Reshaping a helical minibinder against a bacterial cupin

A glutamate on a loop stands out at this binding site, an acidic side chain beside a largely nonpolar surface. It belongs to the target, a cupin type-2 domain-containing protein from Actinomycetes, and the binder is a helical miniprotein of 67 residues. All structures and binding effects here are computed, and none is measured.

Target sequence: MTQRIETREPVLVRAAEAETVGAAPTLVTLLADVSTTGGVMSSARTRLGVGANGAAPHYHTGSSEMFFMLGGKLEVLVGEEIVTVSEGDMLVVPPLTTHAFRAAVDSAADVLIVFIPGVERFDYFRLLEKVGHGEATVQDLLDSQEKFDNHFVESPVWTESAKSRQ

Starting binder: QAIFREFIKELRIMLQILKQISFFGGFSDNPEQREEIREMIEALEEELEAMEKKEEEEEEEEDEDEQ

Modelled complex:
Amino acid sequence: MTQRIETREPVLVRAAEAETVGAAPTLVTLLADVSTTGGVMSSARTRLGVGANGAAPHYHTGSSEMFFMLGGKLEVLVGEEIVTVSEGDMLVVPPLTTHAFRAAVDSAADVLIVFIPGVERFDYFRLLEKVGHGEATVQDLLDSQEKFDNHFVESPVWTESAKSRQ
Amino acid sequence: QAIFREFIKELRIMLQILKQISFFGGFSDNPEQREEIREMIEALEEELEAMEKKEEEEEEEEDEDEQ
Repeated sequence: MTQRIETREPVLVRAAEAETVGAAPTLVTLLADVSTTGGVMSSARTRLGVGANGAAPHYHTGSSEMFFMLGGKLEVLVGEEIVTVSEGDMLVVPPLTTHAFRAAVDSAADVLIVFIPGVERFDYFRLLEKVGHGEATVQDLLDSQEKFDNHFVESPVWTESAKSRQ
Repeated sequence: QAIFREFIKELRIMLQILKQISFFGGFSDNPEQREEIREMIEALEEELEAMEKKEEEEEEEEDEDEQ
């Protein structure tokens, strides 16, 4: 059997044609899928309204997660610390590091998120939307943690920080 | 005591999942589901606050008995 080296095709995703999940002011635009990039990466753009919650505390076992701020301010839990990142900043969260994020109390946030290597992120966001619509359950989400490599955890730092924002 | 603290941890995880979900799907298409999720968040926050306050009171009583 002769092995042939496959040439990978460029991936271009037009923003106007990309799938969006959620509802304004919080939207996730699905950009490069893990399958389209041959497993190298997956990416989405997340827009959060002023002070809006984003992802709950969790970690990944197989991928780093890069945040690149396109606008506004984002508060990010990284391990046991909360950092604020703003337009032009980049943050990389390695595997096994607990993280969470939300828009700053006084700002919206617009962030490009990339997983390296890619994860099944499109179907994860679609499941989140289904649960929010009552078409799937929270138990379905908890049962999917291995499939999507998205493992929910408690963070006392994150919980306590939310109380001071009220 | 250890079982009670583990239960509180599980409830905290559930609360954060509910907050994330409330931003991804319940806003525009199903007002009944959105209200249901909001009510669950409020109820859970009240329950957690009560459980945490009760734990603090038991710790303070323990310290006073030692004195």

That glutamate is the target's Glu154, which forms a salt bridge with the binder's Arg12. Further along the binder's first helix, Ile17, Ile21 and Phe24 meet hydrophobic target residues, including Phe152, Val131 and Phe125. Each round applies one or more swaps to the best binder so far, the parent sequence, and is compared with it.

Round 1 is Ser28→Lys, which is predicted to be harmless. Neither side chain at this binder loop position keeps steady contact with the target, so the added charge has no obvious partner. The parent sequence stays.

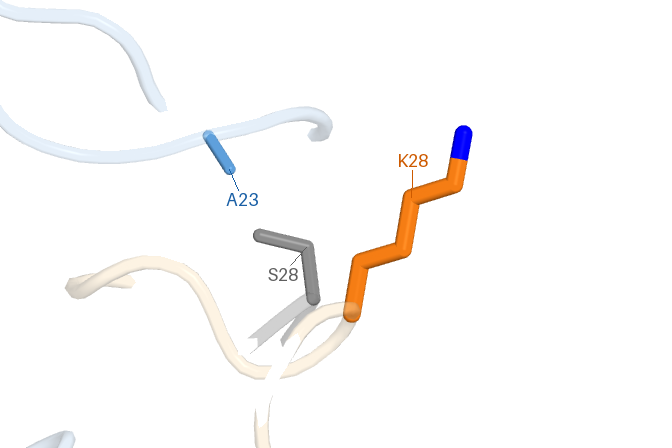
Ser28→Lys near the target's Ala23, with the old side chain gray, the new one orange and target residues blue. Dashes in these pictures mark polar contacts in a single prediction; a bond that most other predictions lack is treated as absent in the text.

With Ile17→Leu + Phe23→Ala in round 2, computed binding holds level. In the first helix, leucine keeps isoleucine's contacts with the target's Val138, Leu142 and Phe152 and adds Leu141. Alanine gives up the target's Ala52, but its backbone hydrogen-bonds to the target's Thr26. Both swaps may be tolerated, or they may offset each other. Neither is kept.

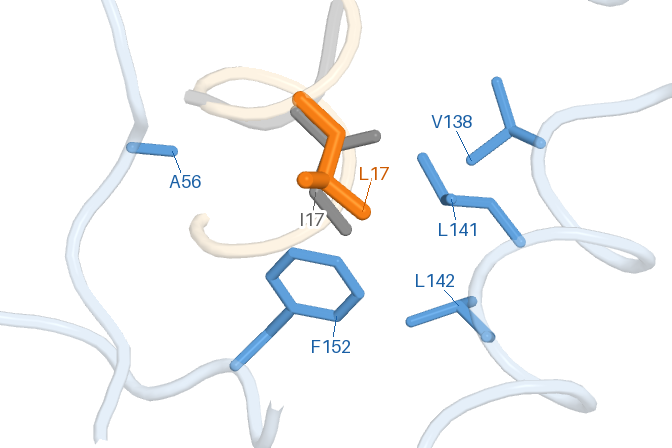
Ile17→Leu among the target's Val138, Leu141, Leu142 and Phe152.

Round 3 brings Gln16→Glu, and the binder is predicted to bind far more tightly. Glutamine, midway along the first helix, touched only the target's Pro57. Glutamate also lies against Ala56, Trp158 and Thr159 and hydrogen-bonds to Thr159, while the binder's Arg12 reaches the target's Pro156. The two side chains are almost the same size, so the gain probably comes from the carboxylate, a strong hydrogen-bond acceptor. This becomes the parent sequence.

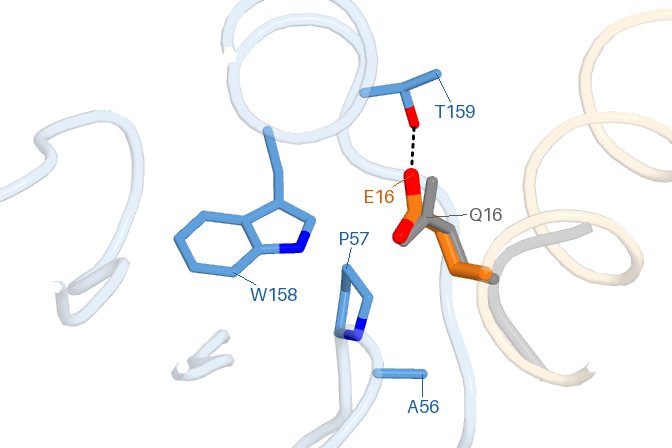
Gln16→Glu with the target's Ala56, Pro57, Trp158 and Thr159.

In round 4, Lys9→Gln + Arg12→Trp is predicted to be harmful. Both first-helix positions still touch the target's Glu154, and tryptophan reaches Thr159, but the salt bridge and the Pro156 contact go. The binder's Glu16 also loses much of its packing. Removing two positive charges beside an acidic residue is a plausible cause, though the blame cannot be divided.

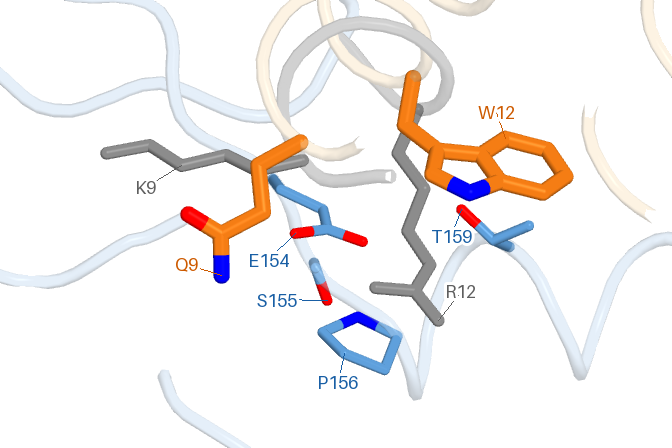
Lys9→Gln + Arg12→Trp near the target's Glu154, Pro156 and Thr159.

Gln20→Met, in round 5, leaves computed binding about where it was. Glutamine in this first-helix position hydrogen-bonded to the backbone of the target's Ala56. Methionine cannot, but it reaches the target's Leu128 and Phe152, apparently an even trade of polar contact for hydrophobic contact. Gln20 stays.

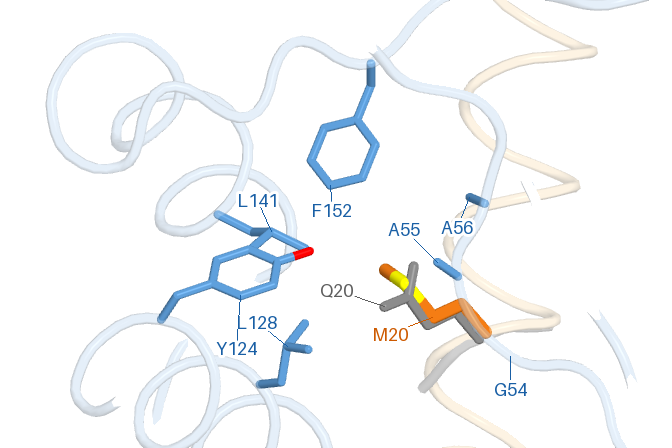
Gln20→Met among the target's Ala55, Ala56, Leu128 and Phe152.

Round 6 tries Ser22→Leu, predicted to be harmless and not carried forward. Neither residue at this first-helix position engages the target steadily. The backbone hydrogen bond from the binder's Phe23 to the target's Thr26 disappears at no evident cost.

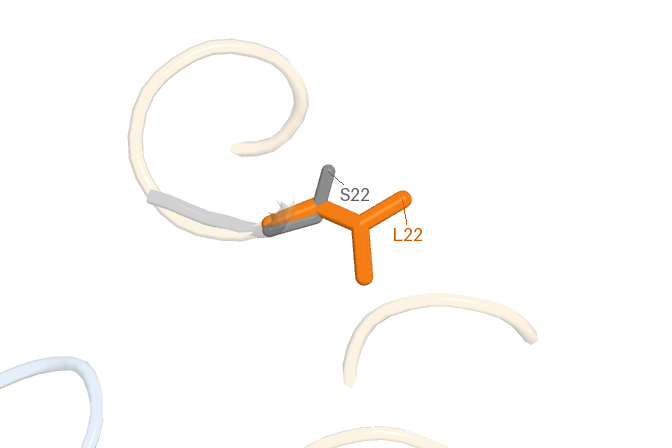
Ser22→Leu, with no target residue close enough to show.

Computed binding goes down in round 7, with Lys9→Arg + Glu16→Ile. Arginine lets go of the target's Glu154. Isoleucine rests against the target's Phe152, Val153 and Glu154 instead of glutamate's partners, and it cannot hydrogen-bond to Thr159. That loss is a likely cause, although the swap at position 9 may contribute.

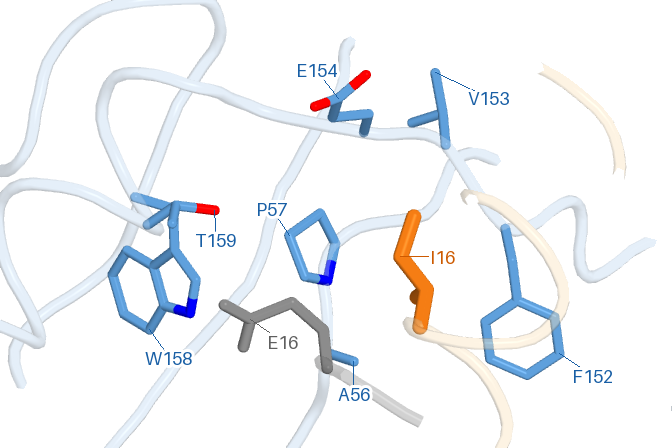
Glu16→Ile with the target's Phe152, Glu154, Trp158 and Thr159.

Round 8 pairs Arg12→His + Lys19→Ser, and the result is predicted to bind far more weakly. Histidine, shorter and mostly uncharged, touches the target's Glu154 without a salt bridge and misses Pro156. Serine, also in the first helix, only grazes the target's Asn53, where lysine rested. As in round 4, the binder's Glu16 loses packing, which suggests that Arg12 may help seat it.

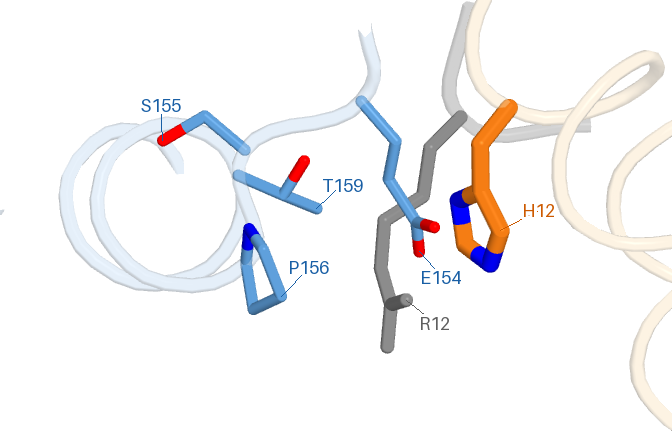
Arg12→His near the target's Glu154 and Pro156.

Glu52→Asp, the swap in round 9, is predicted to be harmful. In the binder's second helix, glutamate sat near the like charge of the target's Glu160, while the shorter aspartate has no steady contact. Easing that repulsion might be expected to help, so the contacts do not explain the drop.

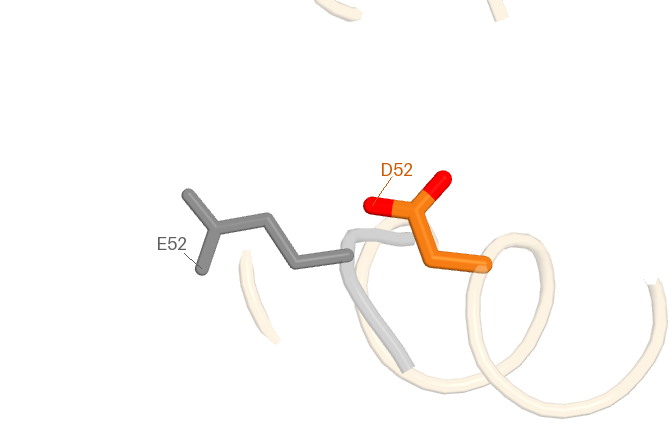
Glu52→Asp, with the old binder laid onto the new pose and no target residue close enough to show.

In round 10, Glu16→Thr + Lys19→Gln sends computed binding sharply down. Threonine keeps only the target's Pro57, and is probably too short to reach Trp158 or hydrogen-bond to Thr159. Glutamine loses lysine's contact with the target's Asn53. Either swap could account for much of the loss.

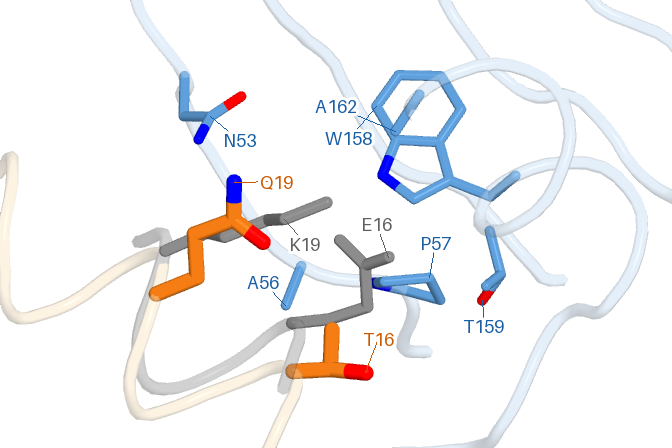
Glu16→Thr + Lys19→Gln with the target's Asn53, Pro57, Trp158 and Thr159.

Round 11 makes Ile17→Glu, which is predicted to be very harmful. Glutamate touches the target's Leu141 and Phe152 but loses Val138 and Leu142, and the binder's Arg12 loses its salt bridge. A carboxylate among nonpolar side chains sheds water without gaining a partner, which likely explains why leucine appeared acceptable here and glutamate does not.

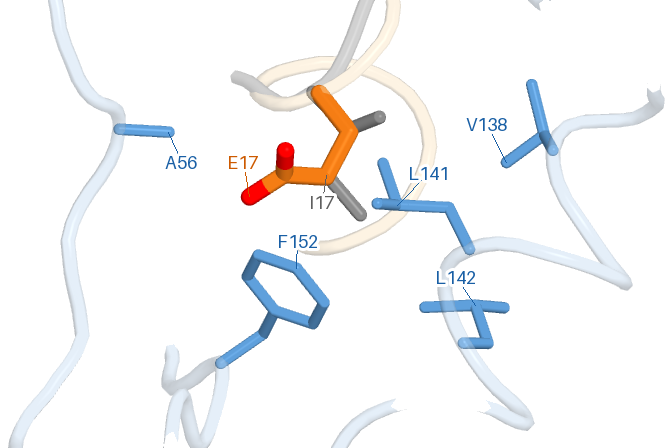
Ile17→Glu among the target's Val138, Leu141, Leu142 and Phe152.

With Phe27→Glu + Gln33→His in round 12, the binder is predicted to bind more tightly. Phenylalanine in the binder's loop lay against the target's Gly132, whereas glutamate makes no steady contact. In the second helix, glutamine only brushed the target's Gly134. Histidine sits against His133 and Gly134 and hydrogen-bonds to the backbone of Val131 and Gly134. The binder's Gly25 and Asn30 also gain hydrogen bonds to the target's His133. Exposed backbone at the end of a target helix suits such polar partners, but neither swap is tested alone. Both enter the parent sequence.

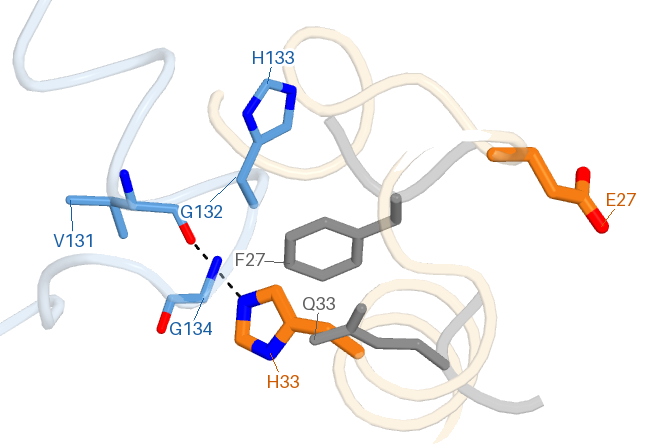
Phe27→Glu + Gln33→His by the target's Val131, Gly132, His133 and Gly134.

Round 13 is Lys19→Tyr, and computed binding goes down steeply. Lysine only skimmed the target's Asn53 and Ala162, and tyrosine makes fuller contact with Asn53. However, the binder's Glu16 loses the target's Ala56 and Trp158, and Arg12 loses Pro156. Lysine may help position this stretch of helix, though its own slight contacts do not show how.

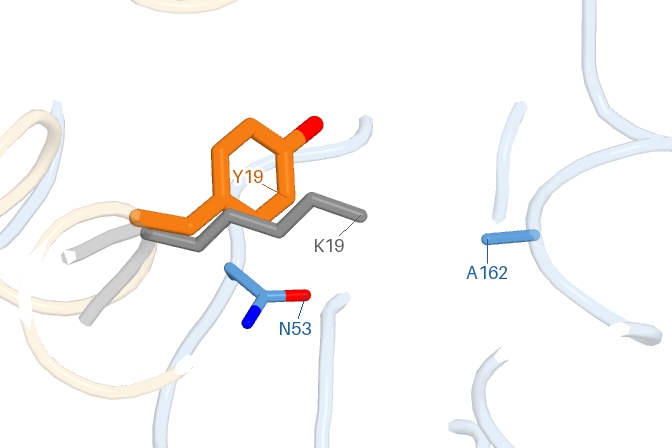
Lys19→Tyr near the target's Asn53 and Ala162.

Ile21→Glu, in round 14, is predicted to bind more weakly. Glutamate keeps isoleucine's contact with the target's Val131, adds Leu128 and hydrogen-bonds to the backbone of Gly132. The cost of burying a charge among nonpolar residues probably outweighs these additions.

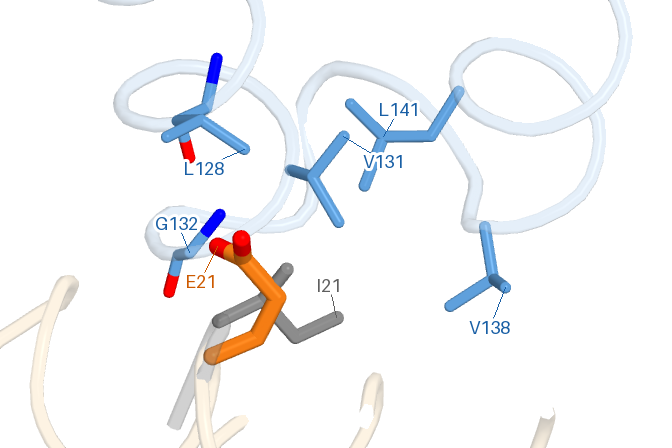
Ile21→Glu with the target's Leu128, Val131 and Gly132.

Round 15 reverses a charge with Glu52→Lys, which is predicted to be harmless. In the current parent sequence, glutamate forms a salt bridge with the target's Lys163 while sitting near its Glu160. Lysine bridges to Glu160 and sits near Lys163, so attraction and repulsion appear simply to change places. Glu52 stays.

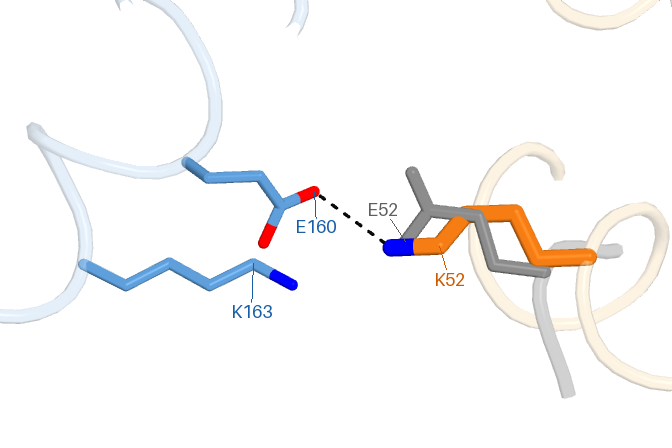
Glu52→Lys with the target's Glu160 and Lys163.

In round 16, Ile17→Arg + Gly25→Trp is predicted to bind far more weakly. Isoleucine lay against the target's Phe152, and the backbone of glycine, at the end of the first helix, hydrogen-bonded to the target's His133. The variant cannot be placed reliably, so its contacts are unknown. A charge in the hydrophobic patch or a bulky ring at the helix end could each be responsible.

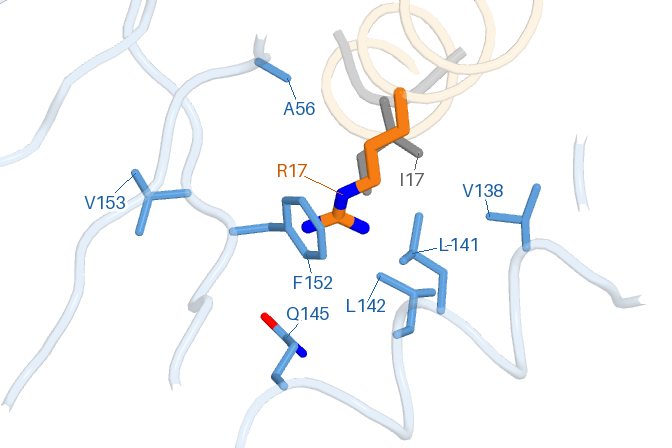
Ile17→Arg with the target's Val138, Leu141, Leu142 and Phe152.

Arg34→Val, in round 17, leaves computed binding essentially unchanged and is not kept. Both side chains at this second-helix position only graze the target's Gly132.

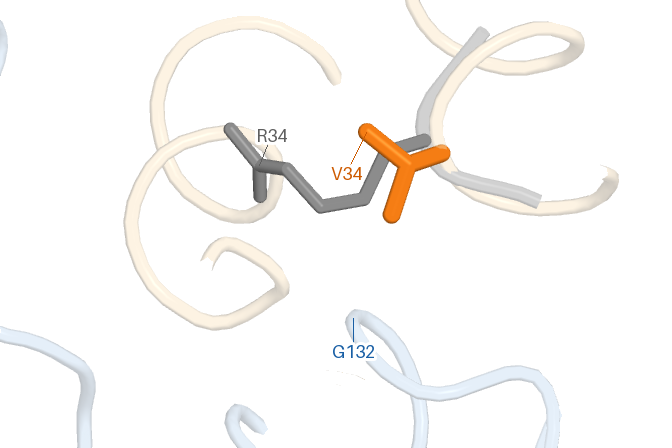
Arg34→Val near the target's Gly132.

The best design is the one from round 12, carrying Gln16→Glu + Phe27→Glu + Gln33→His. It is predicted to bind far more tightly than the starting binder, with a confidently modelled interface.

Final binder: QAIFREFIKELRIMLEILKQISFFGGESDNPEHREEIREMIEALEEELEAMEKKEEEEEEEEDEDEQ

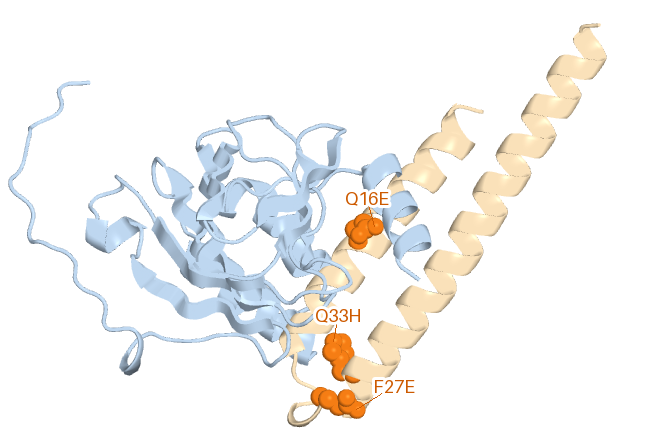
The final complex, with the target pale blue, the binder pale orange and side chains that differ from the start as orange spheres.

For this target, the predictions favor a first helix with glutamate at binder position 16, reaching the target's Trp158 and Thr159, and arginine at 12, paired with the target's Glu154. Positions 17 and 21 suit aliphatic side chains facing the target's Phe152 and Val131, and position 20 accepts glutamine or methionine. The binder's Phe24 covers a broad patch around the target's Phe125, though it is never varied. Histidine at 33, introduced together with glutamate at 27, supplies hydrogen bonds to the target backbone on either side of His133.

The predictions argue against charges at binder positions 17 and 21, aspartate at 52, and replacing Lys19, since every variant without it fares much worse. They also caution against swaps that unseat Glu16, even when those add contacts elsewhere. The swaps tried at positions 22, 28 and 34, which have little or no contact with the target, make no appreciable predicted difference.